Scientist: The target is a TIGR02301 family protein from an unclassified Mesorhizobium, possibly just one domain of it.

Its sequence is: MLKSISVPICLAAVLTAVPSQAQTQEEIENLADAAGSAAADFEACGRSSMARRIKGRFESLAAICASGNAGEDAALNAFSLGYSNRLNDISDQGGTCRGNYQSRFDVIMDGLRRAYKSC

The starting minibinder, 80 residues long, is: MTVEEIKAYFKDKETYESVEKEVAELVAVVKSDDVEDEKLEEAKEIVLENLKKKNPDDPERNERLARKIGALLFLASRNQ

Predicted complex (target, then binder):
Amino acid sequence: MLKSISVPICLAAVLTAVPSQAQTQEEIENLADAAGSAAADFEACGRSSMARRIKGRFESLAAICASGNAGEDAALNAFSLGYSNRLNDISDQGGTCRGNYQSRFDVIMDGLRRAYKSC
Amino acid sequence: MTVEEIKAYFKDKETYESVEKEVAELVAVVKSDDVEDEKLEEAKEIVLENLKKKNPDDPERNERLARKIGALLFLASRNQ
């Protein structure tokens, strides 16, 4: 039923009963902004290793689980945008280098791992 | 991960064949060792540089292929 895009629009309720196969791409894109923003925070605060590890794991997730080349590009662009926007905010406001970097890092990496397992 | 799964993963037979030996060697090393994310990133960078030397005319394809190879190393790692 994948190519059942010919499926009538009025059956949206039926689509909500289908297993969540499309959620992987949406989940990747939702994580992209958070992961990119976290990478910018870590980079700005001298945690370059954490920033590189988040980016690398996100790239692997996109390469494996995104919806084709277009999905991979969309996910990577969303990551880059989150990174750039956060870096600009830090430049304008001053960053904060206090807090729970390890906990935030662990949450992001676990989220990426969960998204991978659902694809 | 089987050789057949790796071949299917790339879909581009010509490109897979151009890096087949390098990919197989990297996958074997990763599976036999507990490889950290940082080492996976270093391997991906090496692959990208090799791809640039072999295929200088298509940088976007090289980057996409390097990401695909990096993802294979991640899959082969015990720390998925």

What is the site like?

Colleague: It is mostly helical. The target offers basic Arg52, Arg53 and Arg57, acidic Glu59, Glu72 and Asp73, small Gly56 and Ser60, and hydrophobic Ile64, Leu76 and Tyr116. The binder meets them mainly with its third and fourth helices. Every structure and binding effect here is computed, not measured.

Scientist: What does replacing the binder's aspartate 37 with tryptophan do, in the third helix?

Colleague: The design is a far poorer predicted binder. Asp37 rests against the target's Arg53 and forms salt bridges with it and Arg57. Tryptophan yields no reliable binding arrangement, probably because a bulky neutral ring cannot supply that charge pairing.

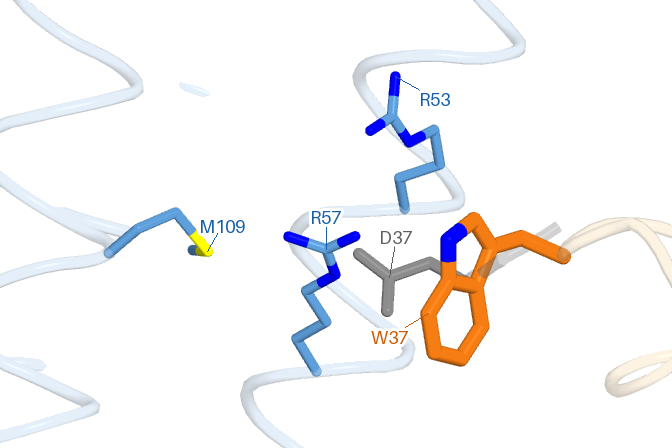
Aspartate 37 to tryptophan beside the target's Arg53, Arg57 and Met109, with the old side chain gray, the new one orange and target residues blue. The close-ups each come from a single predicted structure, whose polar contacts are dashed; the description keeps to bonds found in a majority of the models.

Scientist: And glutamine 80 to arginine, at the binder's tail?

Colleague: It underperforms in silico. Gln80 grazes the target's Arg113 and Tyr116, while arginine finds no lasting partner. The binder's Arg78 also comes near the target's Arg57, and the binder's Glu38 loses its salt bridge to Arg52. Extra positive charge may sit badly near these arginines.

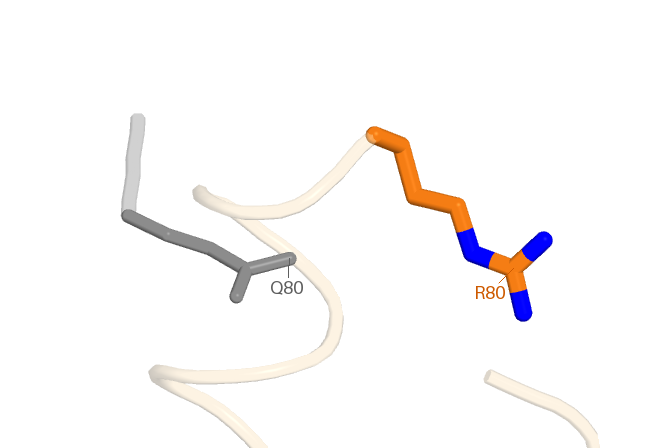
Glutamine 80 to arginine, with the old binder overlaid on the new pose and no target residue close enough to draw.

Scientist: How about alanine 71 to methionine, in the fourth helix?

Colleague: That is predicted to destabilize the complex severely. Ala71 nestles against the target's Ser60 and Ile64, and with methionine the binder cannot be placed with confidence. The helices probably lie too close there for a long side chain.

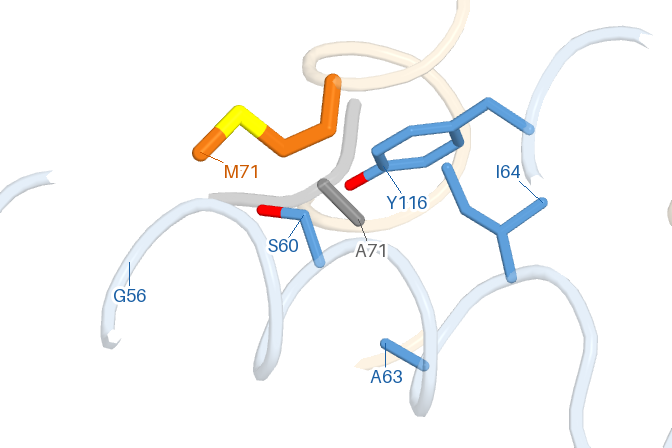
Alanine 71 to methionine, with the target's Ser60, Ala63 and Ile64.

Scientist: What about glutamate 41 to isoleucine, in the third helix?

Colleague: This design outperforms the start in silico and becomes the current lead. Glu41 lies over the target's Gly56, close to the like charge of Glu59. Isoleucine keeps the Gly56 contact and adds Arg52 as the binder shifts. Removing repulsion while covering exposed backbone with a nonpolar group plausibly helps.

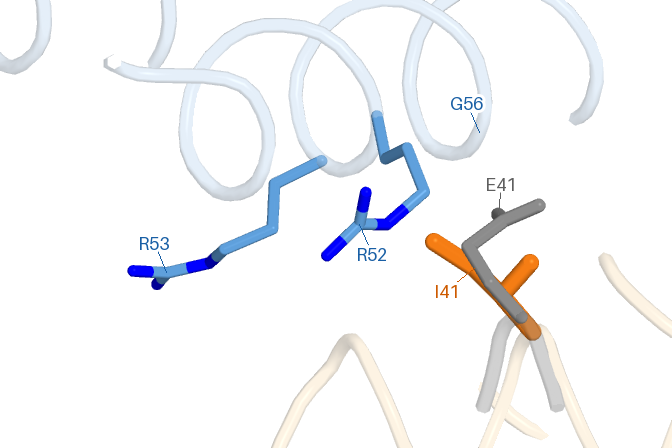
Glutamate 41 to isoleucine near the target's Arg52, Arg53 and Gly56, with the old binder overlaid on the new pose.

Scientist: Suppose we combine valine 30 to alanine, aspartate 37 to glutamate and lysine 44 to serine?

Colleague: The result greatly underperforms the current lead in silico, with no dependable pose. Val30, in the second helix, has no steady target partner. Glutamate keeps the charge of Asp37 but reaches farther, and serine gives up the salt bridge from Lys44 to the target's Glu59. Their effects cannot be separated.

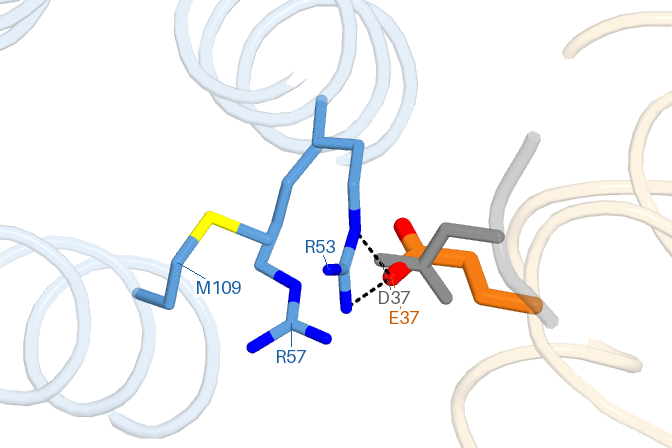
Aspartate 37 to glutamate, with the target's Arg53, Arg57 and Met109.

Scientist: And leucine 75 to alanine, in the fourth helix?

Colleague: It is a better predicted binder and takes over as the current lead, keeping Ile41. Leu75 leans on the target's Tyr116, which alanine only brushes. The binder shifts, losing Glu38's salt bridge to the target's Arg52 and Lys68's hydrogen bond to the target's Ala63 backbone. Those losses don't explain a gain, though less bulk may let the helix settle more comfortably.

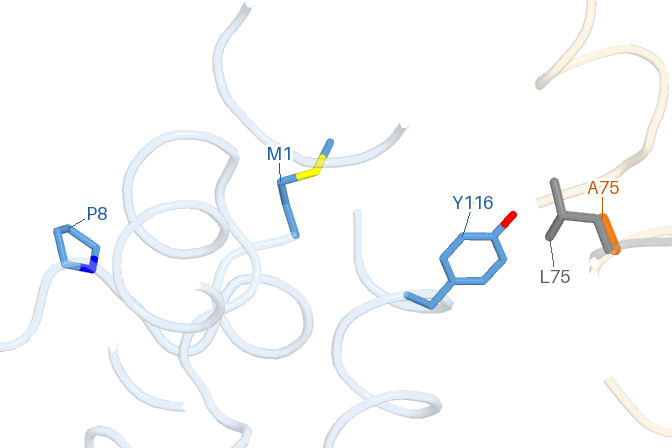
Leucine 75 to alanine, with the target's Met1, Pro8 and Tyr116.

Scientist: What comes of arginine 67 to lysine, lysine 68 to arginine and asparagine 79 to glutamine together?

Colleague: They make a much poorer predicted binder, whose position is uncertain. In the current lead, Arg67 lies against the target's Glu59 and Leu76 and pairs with Glu72, while Lys68 and Asn79 touch the target only lightly. Arginine's broad, flat tip may matter beyond its charge, but no replacement is isolated here.

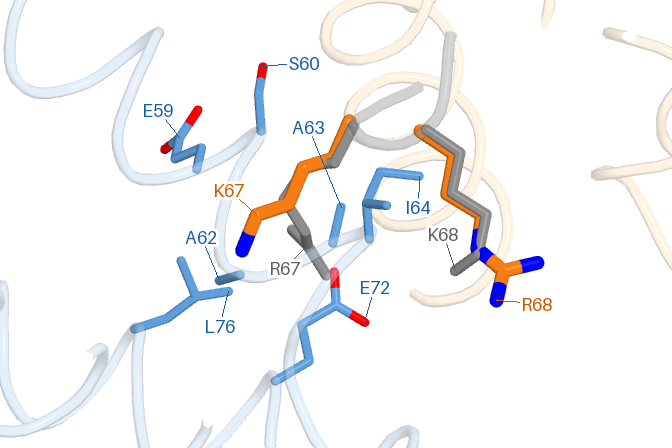
Arginine 67 to lysine and lysine 68 to arginine, overlaid on the earlier pose near the target's Glu59, Ala63, Glu72 and Leu76.

Scientist: Then glutamate 45 to aspartate, in the third helix?

Colleague: Predicted binding is essentially unchanged, so the current lead stays. Neither side chain steadily contacts the target, and the charge is preserved.

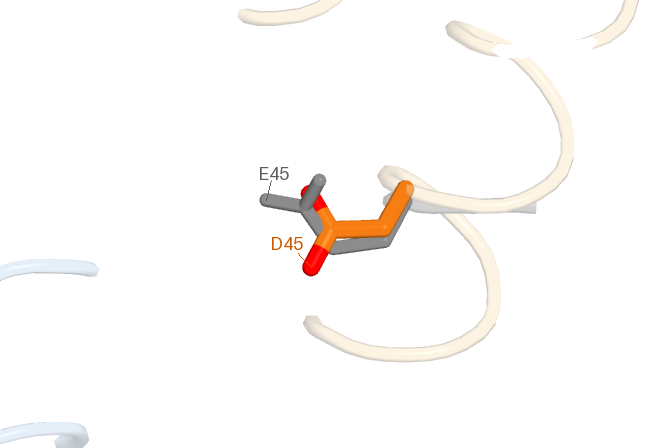
Glutamate 45 to aspartate, with no target residue near enough to show.

Scientist: What happens with arginine 64 to glutamate, in the binder's fourth helix?

Colleague: The complex is predicted to be strongly destabilized. Arg64 rests on the target's Asn69 and forms salt bridges with Glu72 and Asp73. With glutamate no trustworthy pose emerges, most likely because attraction to that acidic patch turns into repulsion.

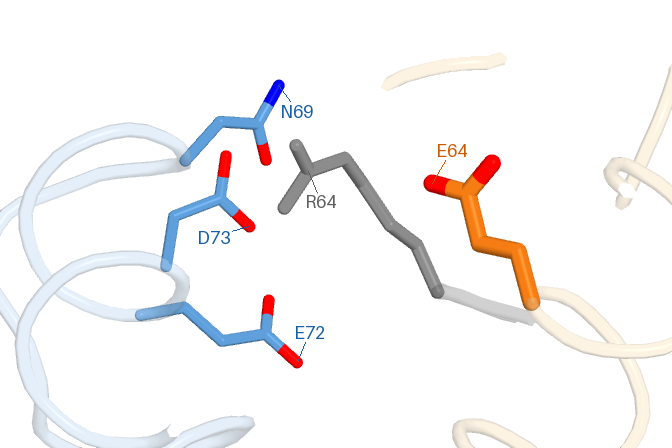
Arginine 64 to glutamate, with the target's Asn69, Glu72 and Asp73.

Scientist: How does the binder fare with tyrosine 9 to asparagine, glutamate 38 to alanine and phenylalanine 74 to aspartate?

Colleague: It underperforms badly in silico. Position 9, in the first helix, lets go of the target's Ile64, and position 38 loses its hydrogen bond to Ser49 and contact with Arg53. Phe74 covers the target's Gly56, Arg57 and Ser60, whereas aspartate only hydrogen-bonds to Ser60. New contacts elsewhere apparently cannot repay the combined loss of packing.

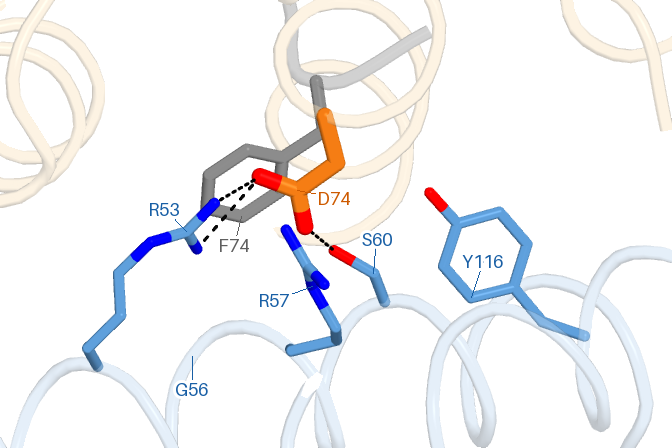
Phenylalanine 74 to aspartate, with the target's Gly56, Arg57 and Ser60.

Scientist: And isoleucine 41 to valine?

Colleague: That gives a far poorer predicted binder. Both residues skim the target's Arg52, Arg53 and Gly56, so local contacts don't explain it. Elsewhere, the binder's Tyr9 leaves the target's Ile64 and Asp37 loses its bridge to Arg53, although Ala71 gains contact with Tyr116. Valine's shorter reach or weaker helix preference might alter how the binder sits.

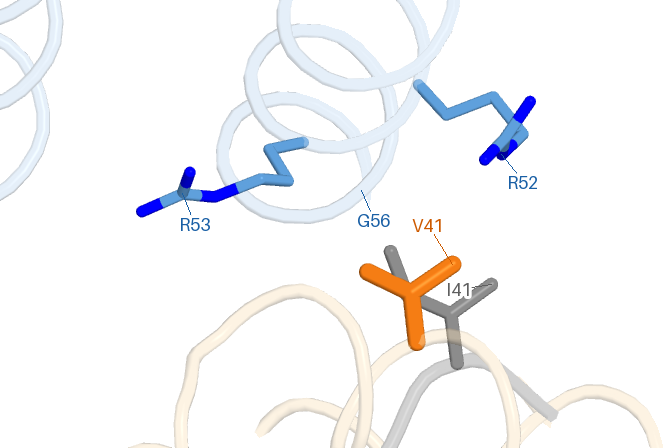
Isoleucine 41 to valine, with the target's Arg52, Arg53 and Gly56.

Scientist: What about aspartate 37 to serine, alanine 71 to phenylalanine and asparagine 79 to aspartate?

Colleague: Together they are predicted to destabilize the complex greatly, leaving its geometry unresolved. Serine removes the charge facing the target's Arg53 and Arg57, and phenylalanine puts a ring where alanine meets Ser60 and Ile64. Either could be costly, and the tail replacement, where Asn79 grazes Arg57, may contribute too.

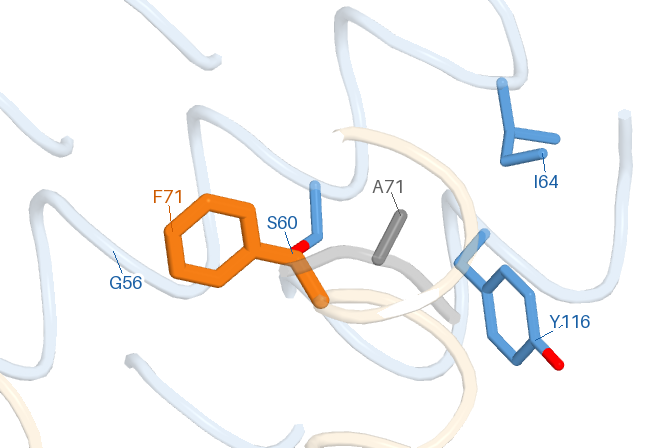
Alanine 71 to phenylalanine, with the target's Ser60, Ile64 and Tyr116.

Scientist: At the binder's very beginning, what does methionine 1 to proline do?

Colleague: It performs about equally in silico and is not kept. Proline retains methionine's contacts with the target's Ile64 and Cys119 and adds Tyr116. Salt bridges trade places, with the binder's Glu38 gaining Arg52 and Asp37 losing Arg53, so the changes may cancel.

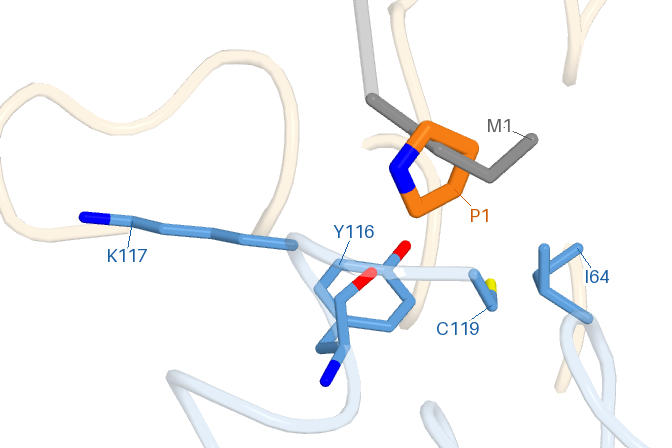
Methionine 1 to proline, with the target's Ile64, Tyr116 and Cys119.

Scientist: Consider lysine 39 to leucine, glycine 70 to alanine and asparagine 79 to glutamine.

Colleague: This design falls far below the current lead as a predicted binder. Position 39 stays off the interface, alanine just grazes the target's Ser60 as glycine does, and position 79 loses its faint touch on Arg57. Packing elsewhere is both gained and lost, which leaves so large a drop unexplained.

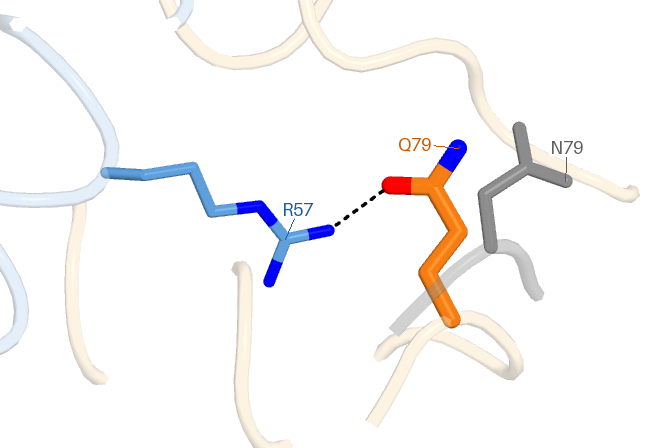
Asparagine 79 to glutamine, with the target's Arg57.

Scientist: And glutamate 38 to arginine, alanine 71 to valine and asparagine 79 to serine?

Colleague: The combination is a much poorer predicted binder, with no credible docking. Arginine brings positive charge where Glu38 meets the target's Ser49 and Arg53, branched valine may crowd Ser60 and Ile64, and serine shortens a side chain that skims Arg57. Repulsion and crowding are both plausible causes.

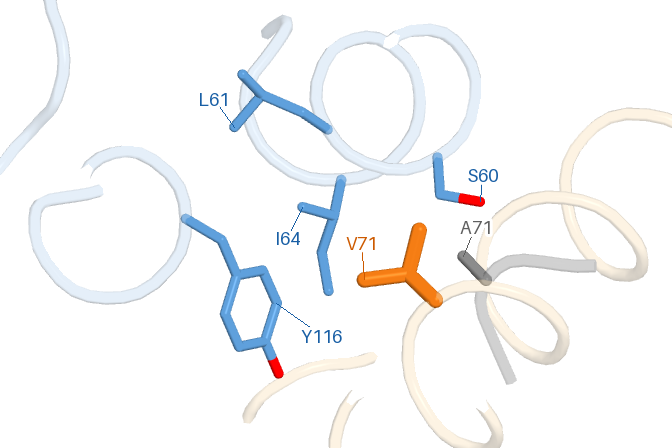
Alanine 71 to valine, with the target's Ser60, Leu61 and Ile64.

Scientist: What follows from lysine 44 to threonine, asparagine 55 to methionine and glycine 70 to leucine?

Colleague: They are predicted to stabilize the complex, and all pass into the current lead. Threonine gives up the salt bridge to the target's Glu59, and loop position 55 stays out of contact. Gly70 hardly reaches the target's Ser60, whereas leucine lies against Gly56, and the binder's Glu38 regains its bridge to Arg52. Leucine may fill a gap and firm up the helix, but the credit belongs to the set.

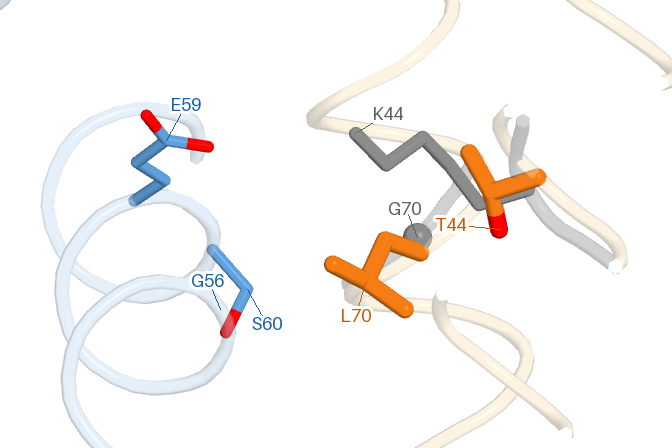
Glycine 70 to leucine and lysine 44 to threonine, with the target's Gly56, Glu59 and Ser60.

Scientist: What about glutamine 80 to asparagine?

Colleague: It underperforms the current lead in silico. Gln80 brushes the target's Arg57 and Arg113, asparagine only Arg113, and the binder's Asp37 loses its bridge to Arg53. Since arginine also does worse here, glutamine's length and neutrality may suit the tail, though such light contacts explain little.

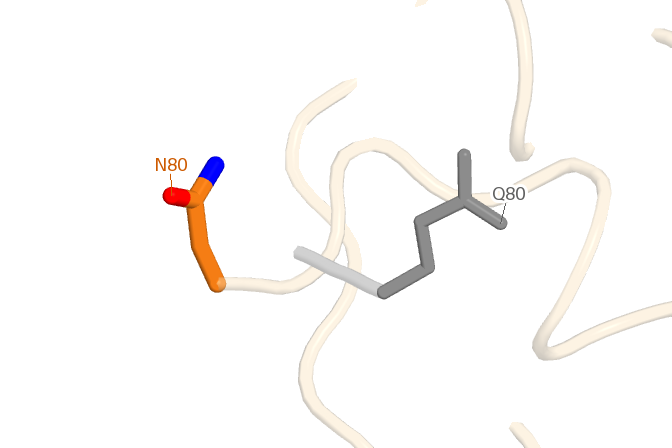
Glutamine 80 to asparagine, with the old binder overlaid on the new pose and no target residue within drawing range.

Scientist: And leucine 70 to phenylalanine?

Colleague: That is predicted to destabilize the complex sharply. Leu70 fits against the target's Gly56, but with phenylalanine the binder's placement becomes unreliable. The space probably accepts a flexible aliphatic chain more readily than a wide, rigid ring.

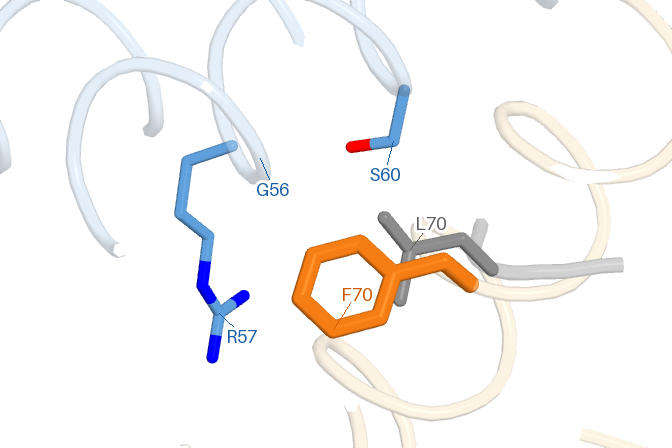
Leucine 70 to phenylalanine, overlaid on the earlier pose beside the target's Gly56, Arg57 and Ser60.

Scientist: Which design is best overall?

Colleague: The one carrying Ile41, Thr44, Met55, Leu70 and Ala75. It is a far better predicted binder than the start, with a confidently modelled interface.

Its sequence is: MTVEEIKAYFKDKETYESVEKEVAELVAVVKSDDVEDEKLIEATEIVLENLKKKMPDDPERNERLARKILALLFAASRNQ

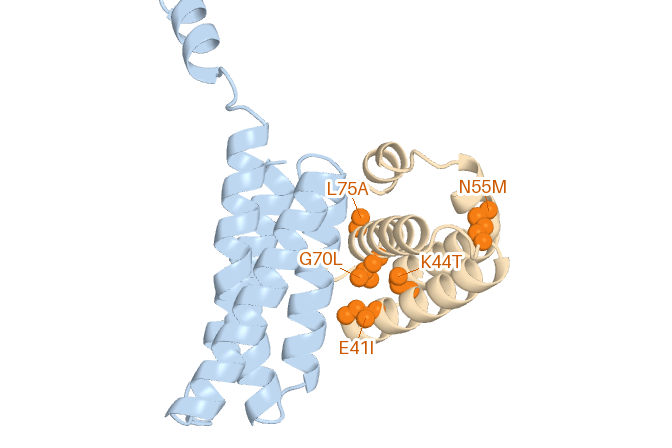
The final complex, target pale blue and binder pale orange, with side chains that differ from the start as orange spheres.

Scientist: So what does this target want from a binder?

Colleague: The predictions favor a closely fitted nonpolar center between complementary charges. On one side, the binder's acidic Asp37 and Glu38 meet the target's Arg52, Arg53 and Arg57. On the other, the binder's Arg64 pairs with Glu72 and Asp73, and Arg67 with Glu72. Between them, the binder's Ile41, Leu70 and Phe74 cover the target's Gly56, while its Met1, Ile6 and Tyr9 gather around the target's Ile64. The support for Glu38, Arg67, Phe74 and Tyr9 rests on contacts and combined replacements, so it is less direct.

The predictions also favor small alanines at binder positions 71 and 75, and glutamine at 80. They argue against a bulky neutral residue at 37, an acid at 64, glutamate or valine at 41, phenylalanine at 70 and extra bulk at 71.